Substitutions in an antibody Fv against L-rhamnose mutarotase

The target is L-rhamnose mutarotase from Pseudomonadota: MKTFVRILDLKDDDRLIEEYKRHHKAVWPQVIQSLRKTGVIDMNIYAFGNRLVMLLATEDEYQPEDAFQQYLSFDPACVEWEEKMGQYQQPVPGAPPGAKWVSMECCFSLSDYQ

The starting Fv, numbered sequentially along each chain, is: VH: QVQLVQSGSELKKPGASVKVSCKASGYTFTDFMIHWVRQAPGQGLEWMGWISTESGEPTYADDFKGRFVFSLDTSVSTAYLQISSLKAEDTAVYYCARLLRLGYKGDYWGQGTLVTVSS VL: DIVMTQSPLSLPVTPGEPASISCKSSQSLLSLDFGINLLAWYLQKPGQSPQLLIYWASNRASGVPDRFSGSGSGTDFTLKISRVEAEDVGVYYCKQSLDGIAFGQGTKLEIK

Folding the sequences together gives this model.
């Protein structure tokens, strides 16, 4: 099992933040099915203000460089979902140009210690 | 069936204003941004910017900050382009479009609106 | 702001012959999150709205004949037509969608 942590901001507008959260209480079934087909075991998105943190757990065979293109290709609804969500989102400060979710570096792991 | 239907051609004098409408149908209007694209006679496509149909917030390309204003009426699924203080060089076809940034099935263009500015 | 540069700007072609159009961007169009190049190709036939041909640099849109192919990554992209037909006449544009939108200048394909 692989784990990833990613960050993204929402636009700093209370109504848009609440709408984004509401949409994620009823995510389109085609999006859910396509995510599972890429080898995602679990995905949790946490919010504090307009900052989002995604915890992603995947199968060992999961290839991050291929998975998102496959996800978008499995069902046209996935492209539409990502475009819809894009209206709420903005890059975190310091994000590279064109980045959406930015991967975080793991700087401490307890399991490295006996 | 997704459609974007624009208002008819306009003939204007310099200094006047024009408002082009773009009525969307066949999808949930607030799910996708509306883009505006200009094409002067014999010239290429110029992206003017977009408007978020969810928030109403416009983003303008640098060359279109000023006399060009994007707006919406979500109650009738319609986007608008208003151009003030018209100049002869504003003569062009103006397209509205639903362009997917991620580029998979779903680019839809209006038929274009010719705005002619002449004395 | 990402600048898109096409070449050639005019492309006369004998029917049945191949055609190739280059598009270069001032910055990489490879999305860091998505692992895809946000580069599309459009054809605008005379008197018509533009129509999508290629998305993600190399994927054909629905209904586009397989004589059209796209290739490239990062900053250098190519549209190829293996065998030009009369219906292919028009102006071809590349478009980036990584940061805002920008079109190339256009390549006018003509039958000679």
């Amino acid at each position: 099992m692989k784990t990833f942590v990613r960050i993204l901001d929402l636009k700093d507008d209370d109504r848009l933040i609440e709408e984004y959260k509401r949409h994620h209480k009823a995510v389109w079934p085609q999006v859910i099915q396509s995510l599972r087909k890429t080898g995602v075991i679990d995905m949790n998105i946490y919010a504090f203000g307009n900052r989002l943190v995604m915890l992603l757990a995947t199968e060992d065979e999961y290839q991050p460089e291929d998975a998102f293109q496959q996800y978008l290709s499995f069902d046209p609804a996935c492209v539409e979902w990502e475009e819809k969500m894009g209206q709420y989102q903005q890059p975190v400060p310091g994000a590279p140009p064109g980045a959406k979710w930015v991967s975080m570096e793991c700087c401490f792991s307890l399991s490295d210690y006996q | 069936q997704v459609q974007l239907v624009q208002s008819g051609s306009e003939l204007k004098k310099p200094g006047a204003s024009v408002k082009v409408s773009c009525k969307a149908s066949g999808y949930t209007f607030t799910d996708f941004m509306i883009h505006w694209v200009r094409q002067a006679p014999g010239q290429g496509l110029e992206w003017m910017g977009w408007i978020s149909t969810e928030s109403g917030e416009p983003t303008y390309a640098d060359d279109f900050k000023g006399r060009f204003v994007f707006s919406l009426d979500t109650s009738v699924s319609t986007a608008y382009l208003q151009i003030s203080s018209l100049k002869a060089e504003d003569t062009a076809v103006y397209y509205c479009a639903r362009l997917l940034r991620l580029g998979y099935k779903g680019d839809y263009w209006g038929q274009g609106t010719l705005v002619t500015v002449s004395s | 702001d990402i600048v898109m540069t096409q070449s050639p700007l005019s492309l006369p072609v004998t029917p049945g012959e191949p055609a190739s159009i280059s598009c270069k961007s001032s910055q990489s169009l490879l999305s860091l999150d998505f692992g895809i190049n946000l580069l599309a190709w459009y054809l605008q036939k005379p008197g018509q709205s533009p129509q999508l041909l290629i998305y993600w640099a190399s994927n054909r849109a629905s209904g586009v004949p397989d004589r059209f192919s796209g290739s490239g990554s990062g900053t250098d992209f190519t549209l190829k037509i293996s065998r030009v037909e009369a219906e292919d006449v028009g102006v071809y544009y590349c478009k980036q969608s990584l940061d805002g939108i920008a079109f190339g200048q256009g390549t006018k394909l003509e039958i000679k």

None of these binders has been made or tested, so every structure and binding effect is a prediction.

Is the variant with heavy S52->N and heavy R101->K going to bind worse than the starting design, our first reference? Yes, it is predicted to bind worse. Heavy N52 hydrogen-bonds to the backbone of target Q87, and heavy K101 keeps the backbone bond to target E83. However, heavy E54 loses its hold on target Q87, and heavy E57 its salt bridge to target K11. The larger asparagine may disturb CDR-H2, though neither substitution is isolated.

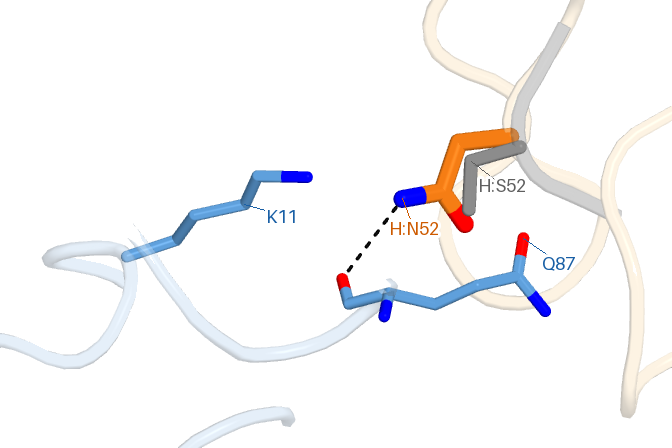
Heavy S52->N with target K11 and Q87, showing the old side chain in gray, the new in orange and target residues in blue. These views use one predicted model apiece and draw its polar contacts as dashes; the text goes by what most predictions agree on, which may be fewer bonds.

What does light L98->N do to affinity? It sharply reduces predicted affinity. Light L98, in CDR-L3, rests against target G98, whereas the variant has no reliably modelled binding position. A polar amide is probably a poor replacement for that nonpolar contact.

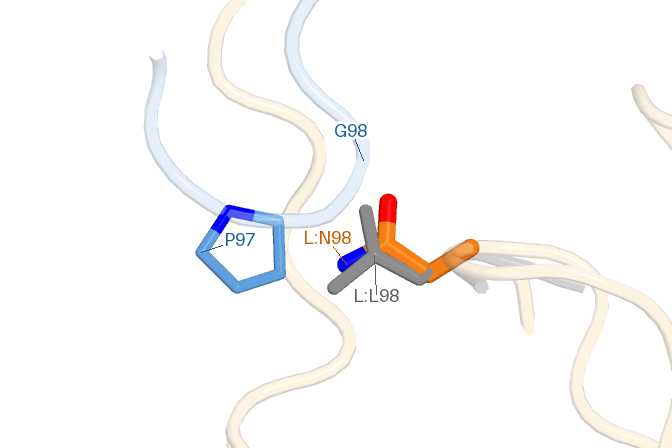
Light L98->N with target P97 and G98.

Does heavy D31->Q represent an improvement in binding? No, a predicted regression. Heavy D31, in CDR-H1, forms a salt bridge with target K84 and a backbone hydrogen bond to target Q87. The longer glutamine instead meets target W28 and Q30, and the antibody shifts, losing the contacts of heavy T30 and M33 with target Q87.

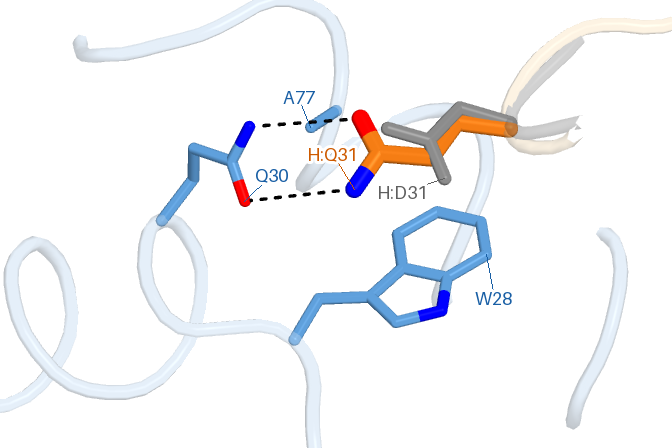
Heavy D31->Q with target W28, Q30 and A77, the old binder overlaid on the new pose.

What consequence does light G35->N have for binding? Predicted binding becomes stronger, and this variant becomes the reference. The glycine in CDR-L1 only grazes target E65 and Q69. Asparagine supplies a side chain that hydrogen-bonds to the backbone of target E65, which plausibly explains the gain.

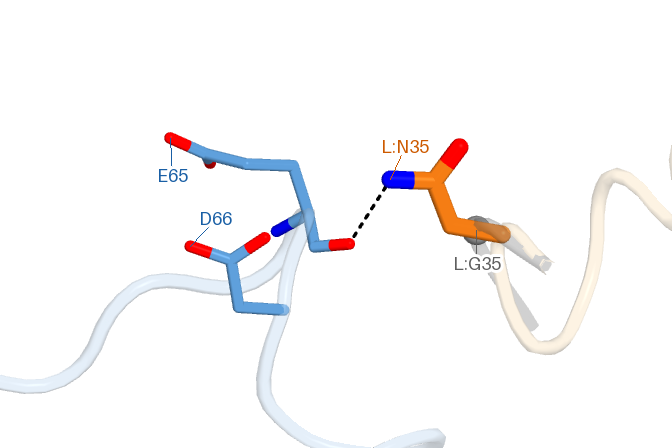
Light G35->N with target E65 and D66.

Does heavy E54->A cost us anything? No, it gains predicted binding and is carried forward. The CDR-H2 glutamate has a salt bridge to target R15 and a hydrogen bond to target Y88, but lies near the negatively charged target E19. Alanine gives up both interactions, keeps the backbone bonds and fits against target Q87 and Y88. Relief from charge repulsion may outweigh what is lost.

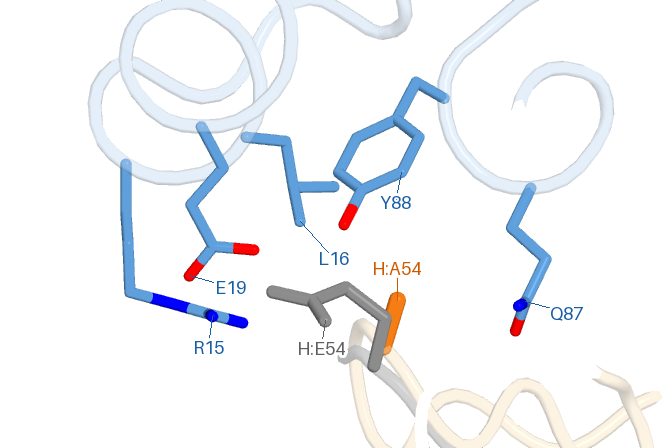
Heavy E54->A with target R15, L16, E19, Q87 and Y88.

Will the variant with heavy A54->T and light L32->M bind worse? Yes, far worse in the prediction. Heavy T54 adds a hydrogen bond to target Q87 but loses the backbone bond to target R15. In CDR-L1, light M32 still touches target P96 but lacks leucine's packing and backbone bond with target G98. Either loss could matter.

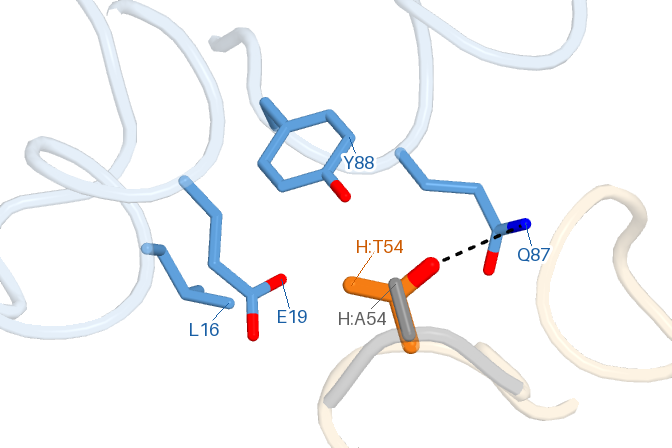
Heavy A54->T with target L16, E19, Q87 and Y88.

What do heavy D31->N and heavy D107->E do to affinity? They raise predicted affinity, and both join the reference. Heavy N31 trades the salt bridge for hydrogen bonds to target E80 and K84, including a backbone-to-backbone bond with the latter. A short, neutral amide may suit this mixed-charge patch better than aspartate or the longer glutamine. Heavy position 107, in CDR-H3, makes no lasting target contact with either side chain, but its contribution cannot be excluded.

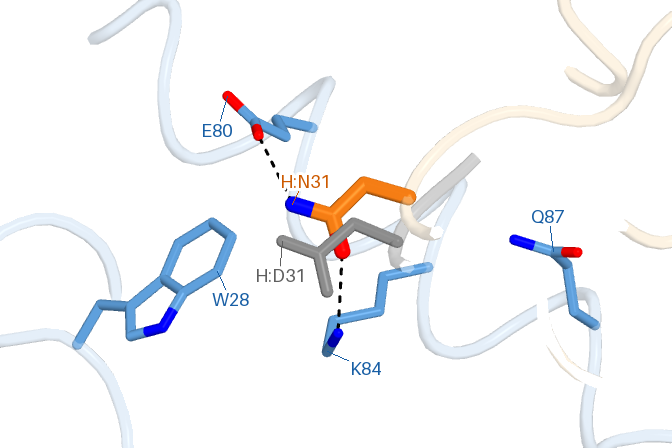
Heavy D31->N with target W28, E80, K84 and Q87.

What consequence do heavy L100->K and light N35->K have? Predicted binding becomes much weaker. In the reference, heavy L100 in CDR-H3 lies against target E83, and the backbone of light N35 bonds to target Q69. With both lysines, no dependable bound arrangement emerges, so the contacts cannot tell us which is responsible.

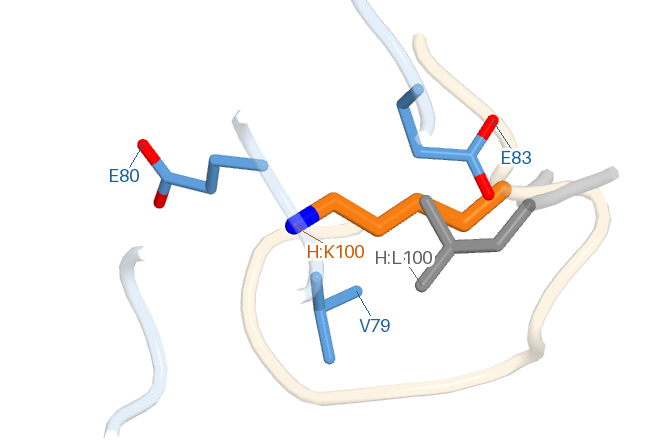
Heavy L100->K with target V79, E80 and E83.

Is the variant with heavy A54->I and heavy L100->Y an improvement? No, computed binding regresses. Isoleucine keeps alanine's contacts with target Q87 and Y88, and tyrosine reaches target V79 as well as E83. Yet heavy N31 loses its backbone bonds to target K84 and Q87, suggesting that the added bulk unsettles CDR-H1.

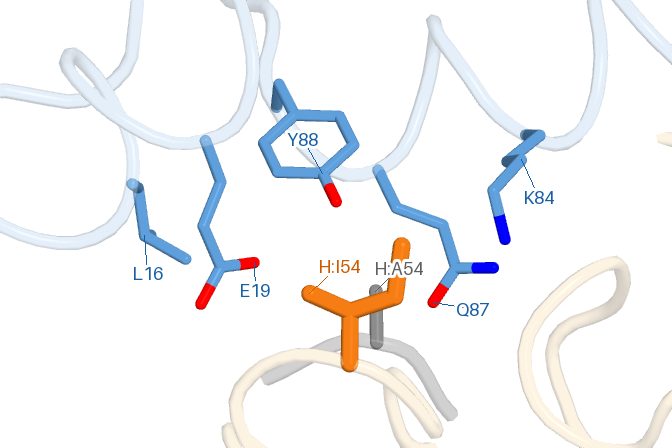
Heavy A54->I with target L16, E19, K84, Q87 and Y88.

Does heavy L100->T cost us any binding? No, predicted binding holds about level, and the reference keeps leucine. Threonine sits against target E83 just as leucine does, so a smaller, uncharged side chain appears sufficient.

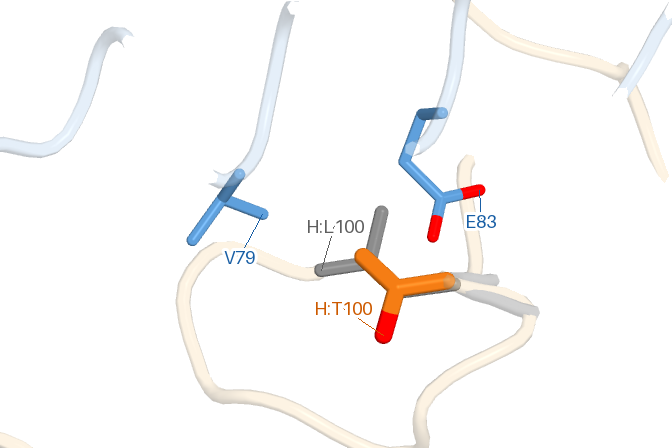
Heavy L100->T with target V79 and E83.

Is the heavy S52->A variant going to bind worse? No, it is expected to bind about equally, and serine stays. Alanine loses the hydrogen bond to target Q87, while light N35 regains one to the backbone of target E65. Either the serine bond contributes little or the two changes offset each other.

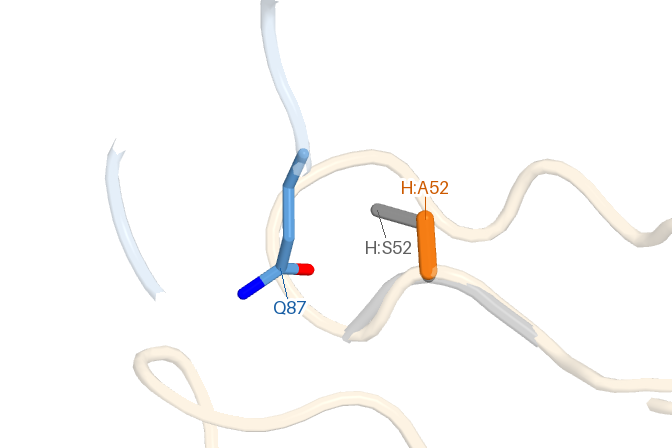
Heavy S52->A with target Q87.

What happens to affinity with heavy F32->H and heavy A54->E? It is predicted to fall steeply. In CDR-H1, histidine keeps phenylalanine's contact with target E80 but not E83. Glutamate forms salt bridges to target R22 and K84 and hydrogen bonds to target H23 and Y88, but again sits near target E19. The antibody shifts, and heavy positions 30 and 54 lose their backbone bonds to target Q87. The new salt bridges apparently cannot compensate.

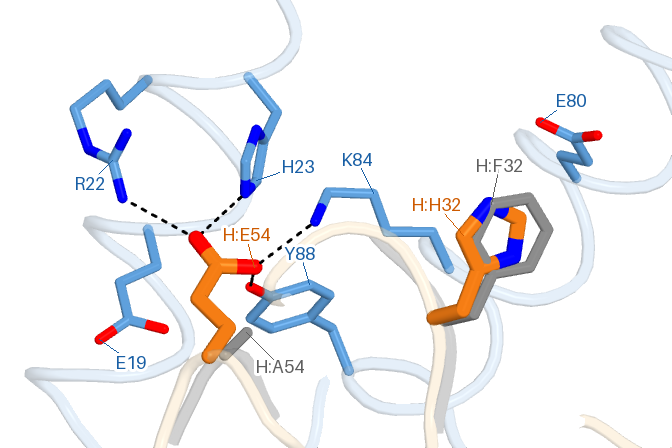
Heavy A54->E and F32->H with target E19, R22, H23, E80, K84 and Y88, the old binder overlaid on the new pose.

Do heavy A54->Y and heavy L100->Q improve binding? No, they bring a large predicted regression. Tyrosine adds contacts with target L16 and E19, and glutamine with target V79. Meanwhile, heavy N31 loses its hold on target E80 and its backbone bond to target K84. Again, gains around an enlarged side chain may come at the expense of CDR-H1.

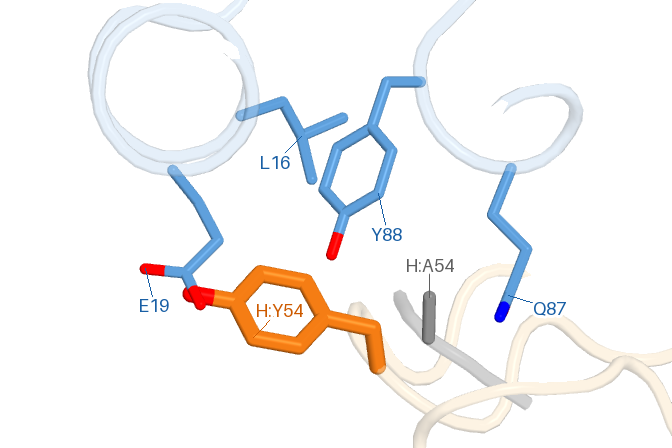
Heavy A54->Y with target L16, E19, Q87 and Y88.

What effect do light S31->P and light F34->S have? Essentially none on modelled binding, and neither CDR-L1 substitution is kept. Proline, like the serine it replaces, only brushes target G98. Light S34 gives up the ring's packing against target F68 and K100, perhaps balanced by new contacts from heavy R101 to target G86 and from heavy L102 to target V79 and E83.

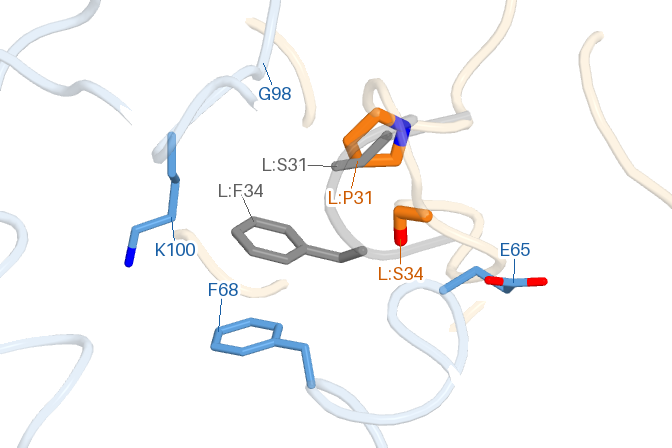
Light F34->S and S31->P with target E65, F68, G98 and K100.

Do heavy F32->Y and heavy Y104->M cost us anything? No, predicted binding roughly holds, and the reference stands. Heavy Y32 still lies against target E80 and E83, and heavy M104 in CDR-H3 preserves the nonpolar contact with target V79. Heavy L102 loses touch with target E82 without evident penalty.

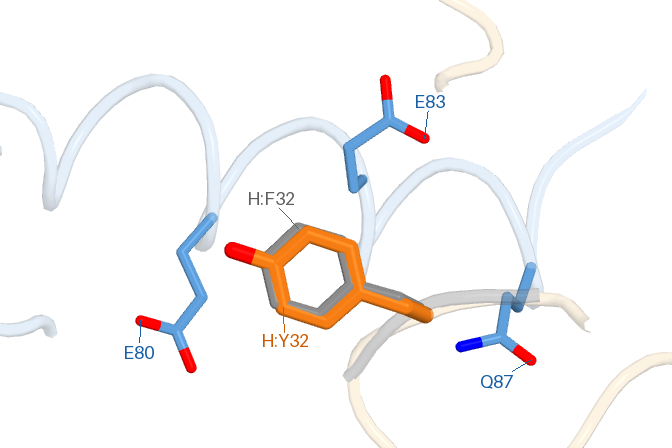
Heavy F32->Y with target E80, E83 and Q87.

Will the light S31->I variant bind worse? No, its predicted binding is about equal, so it is not adopted. Serine scarcely reaches target G98, and isoleucine only skims target G98 and K100. This position seems too peripheral to matter much.

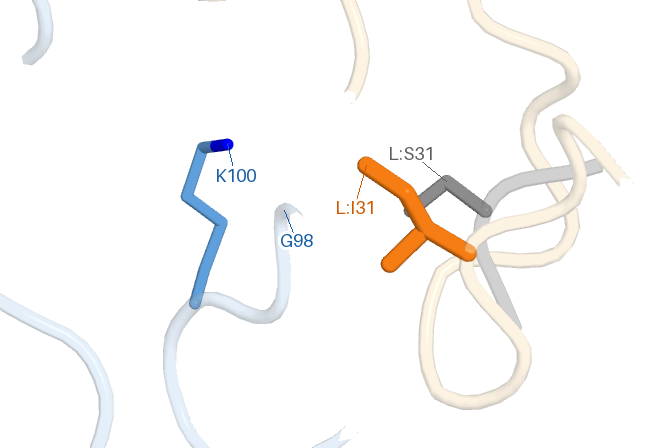
Light S31->I with target G98 and K100.

What does heavy F32->Y alone do to affinity? It leaves predicted affinity about where it is, and phenylalanine stays. Both rings rest against target E80 and E83, and the added hydroxyl finds no new target partner.

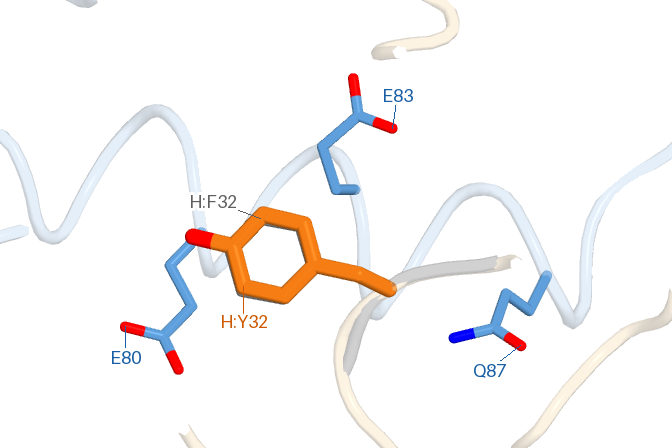
Heavy F32->Y with target E80, E83 and Q87.

The best design carries light G35->N with heavy E54->A, D31->N and D107->E, and is predicted to bind far better than the start, with a confidently modelled interface: VH: QVQLVQSGSELKKPGASVKVSCKASGYTFTNFMIHWVRQAPGQGLEWMGWISTASGEPTYADDFKGRFVFSLDTSVSTAYLQISSLKAEDTAVYYCARLLRLGYKGEYWGQGTLVTVSS VL: DIVMTQSPLSLPVTPGEPASISCKSSQSLLSLDFNINLLAWYLQKPGQSPQLLIYWASNRASGVPDRFSGSGSGTDFTLKISRVEAEDVGVYYCKQSLDGIAFGQGTKLEIK

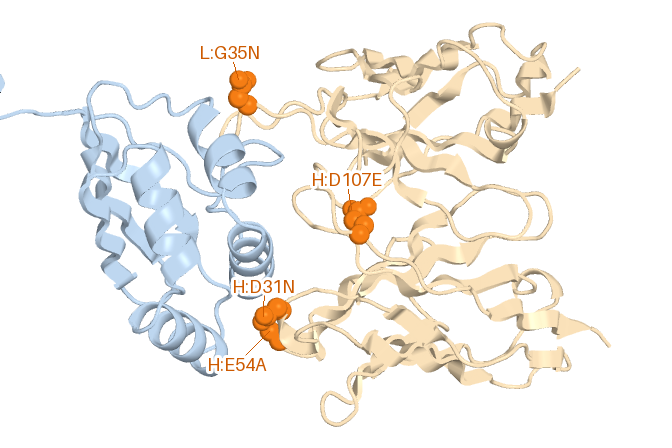
The final complex, with the target in pale blue, the binder in pale orange and side chains that differ from the start as orange spheres.

So what does this target want from a binder? The predictions favor an undisturbed heavy-chain grip on the helical stretch from target V79 to Y88. Heavy T30, N31, M33, S52, T53 and A54 surround target Q87, often bonding through their backbones, while heavy F32 and L100 to L102 engage target E83. Small, neutral alanine is favored at heavy 54. A short amide appears to suit heavy 31, although it is only seen alongside heavy E107. Heavy 32 accepts phenylalanine or tyrosine, heavy 52 serine or alanine, and heavy 100 leucine or threonine. On the light chain, the predictions favor asparagine at 35, beside target E65 and Q69, and nonpolar leucine at 98, against target P97 and G98.

They disfavor negative charge at heavy 54 near target E19, glutamine at heavy 31 and asparagine at light 98. Larger residues at heavy 54, and lysines at heavy 100 and light 35, also look risky, though that evidence comes only from paired substitutions. Added contacts seem to be a poor trade when they displace the backbone hydrogen bonds to target K84 and Q87.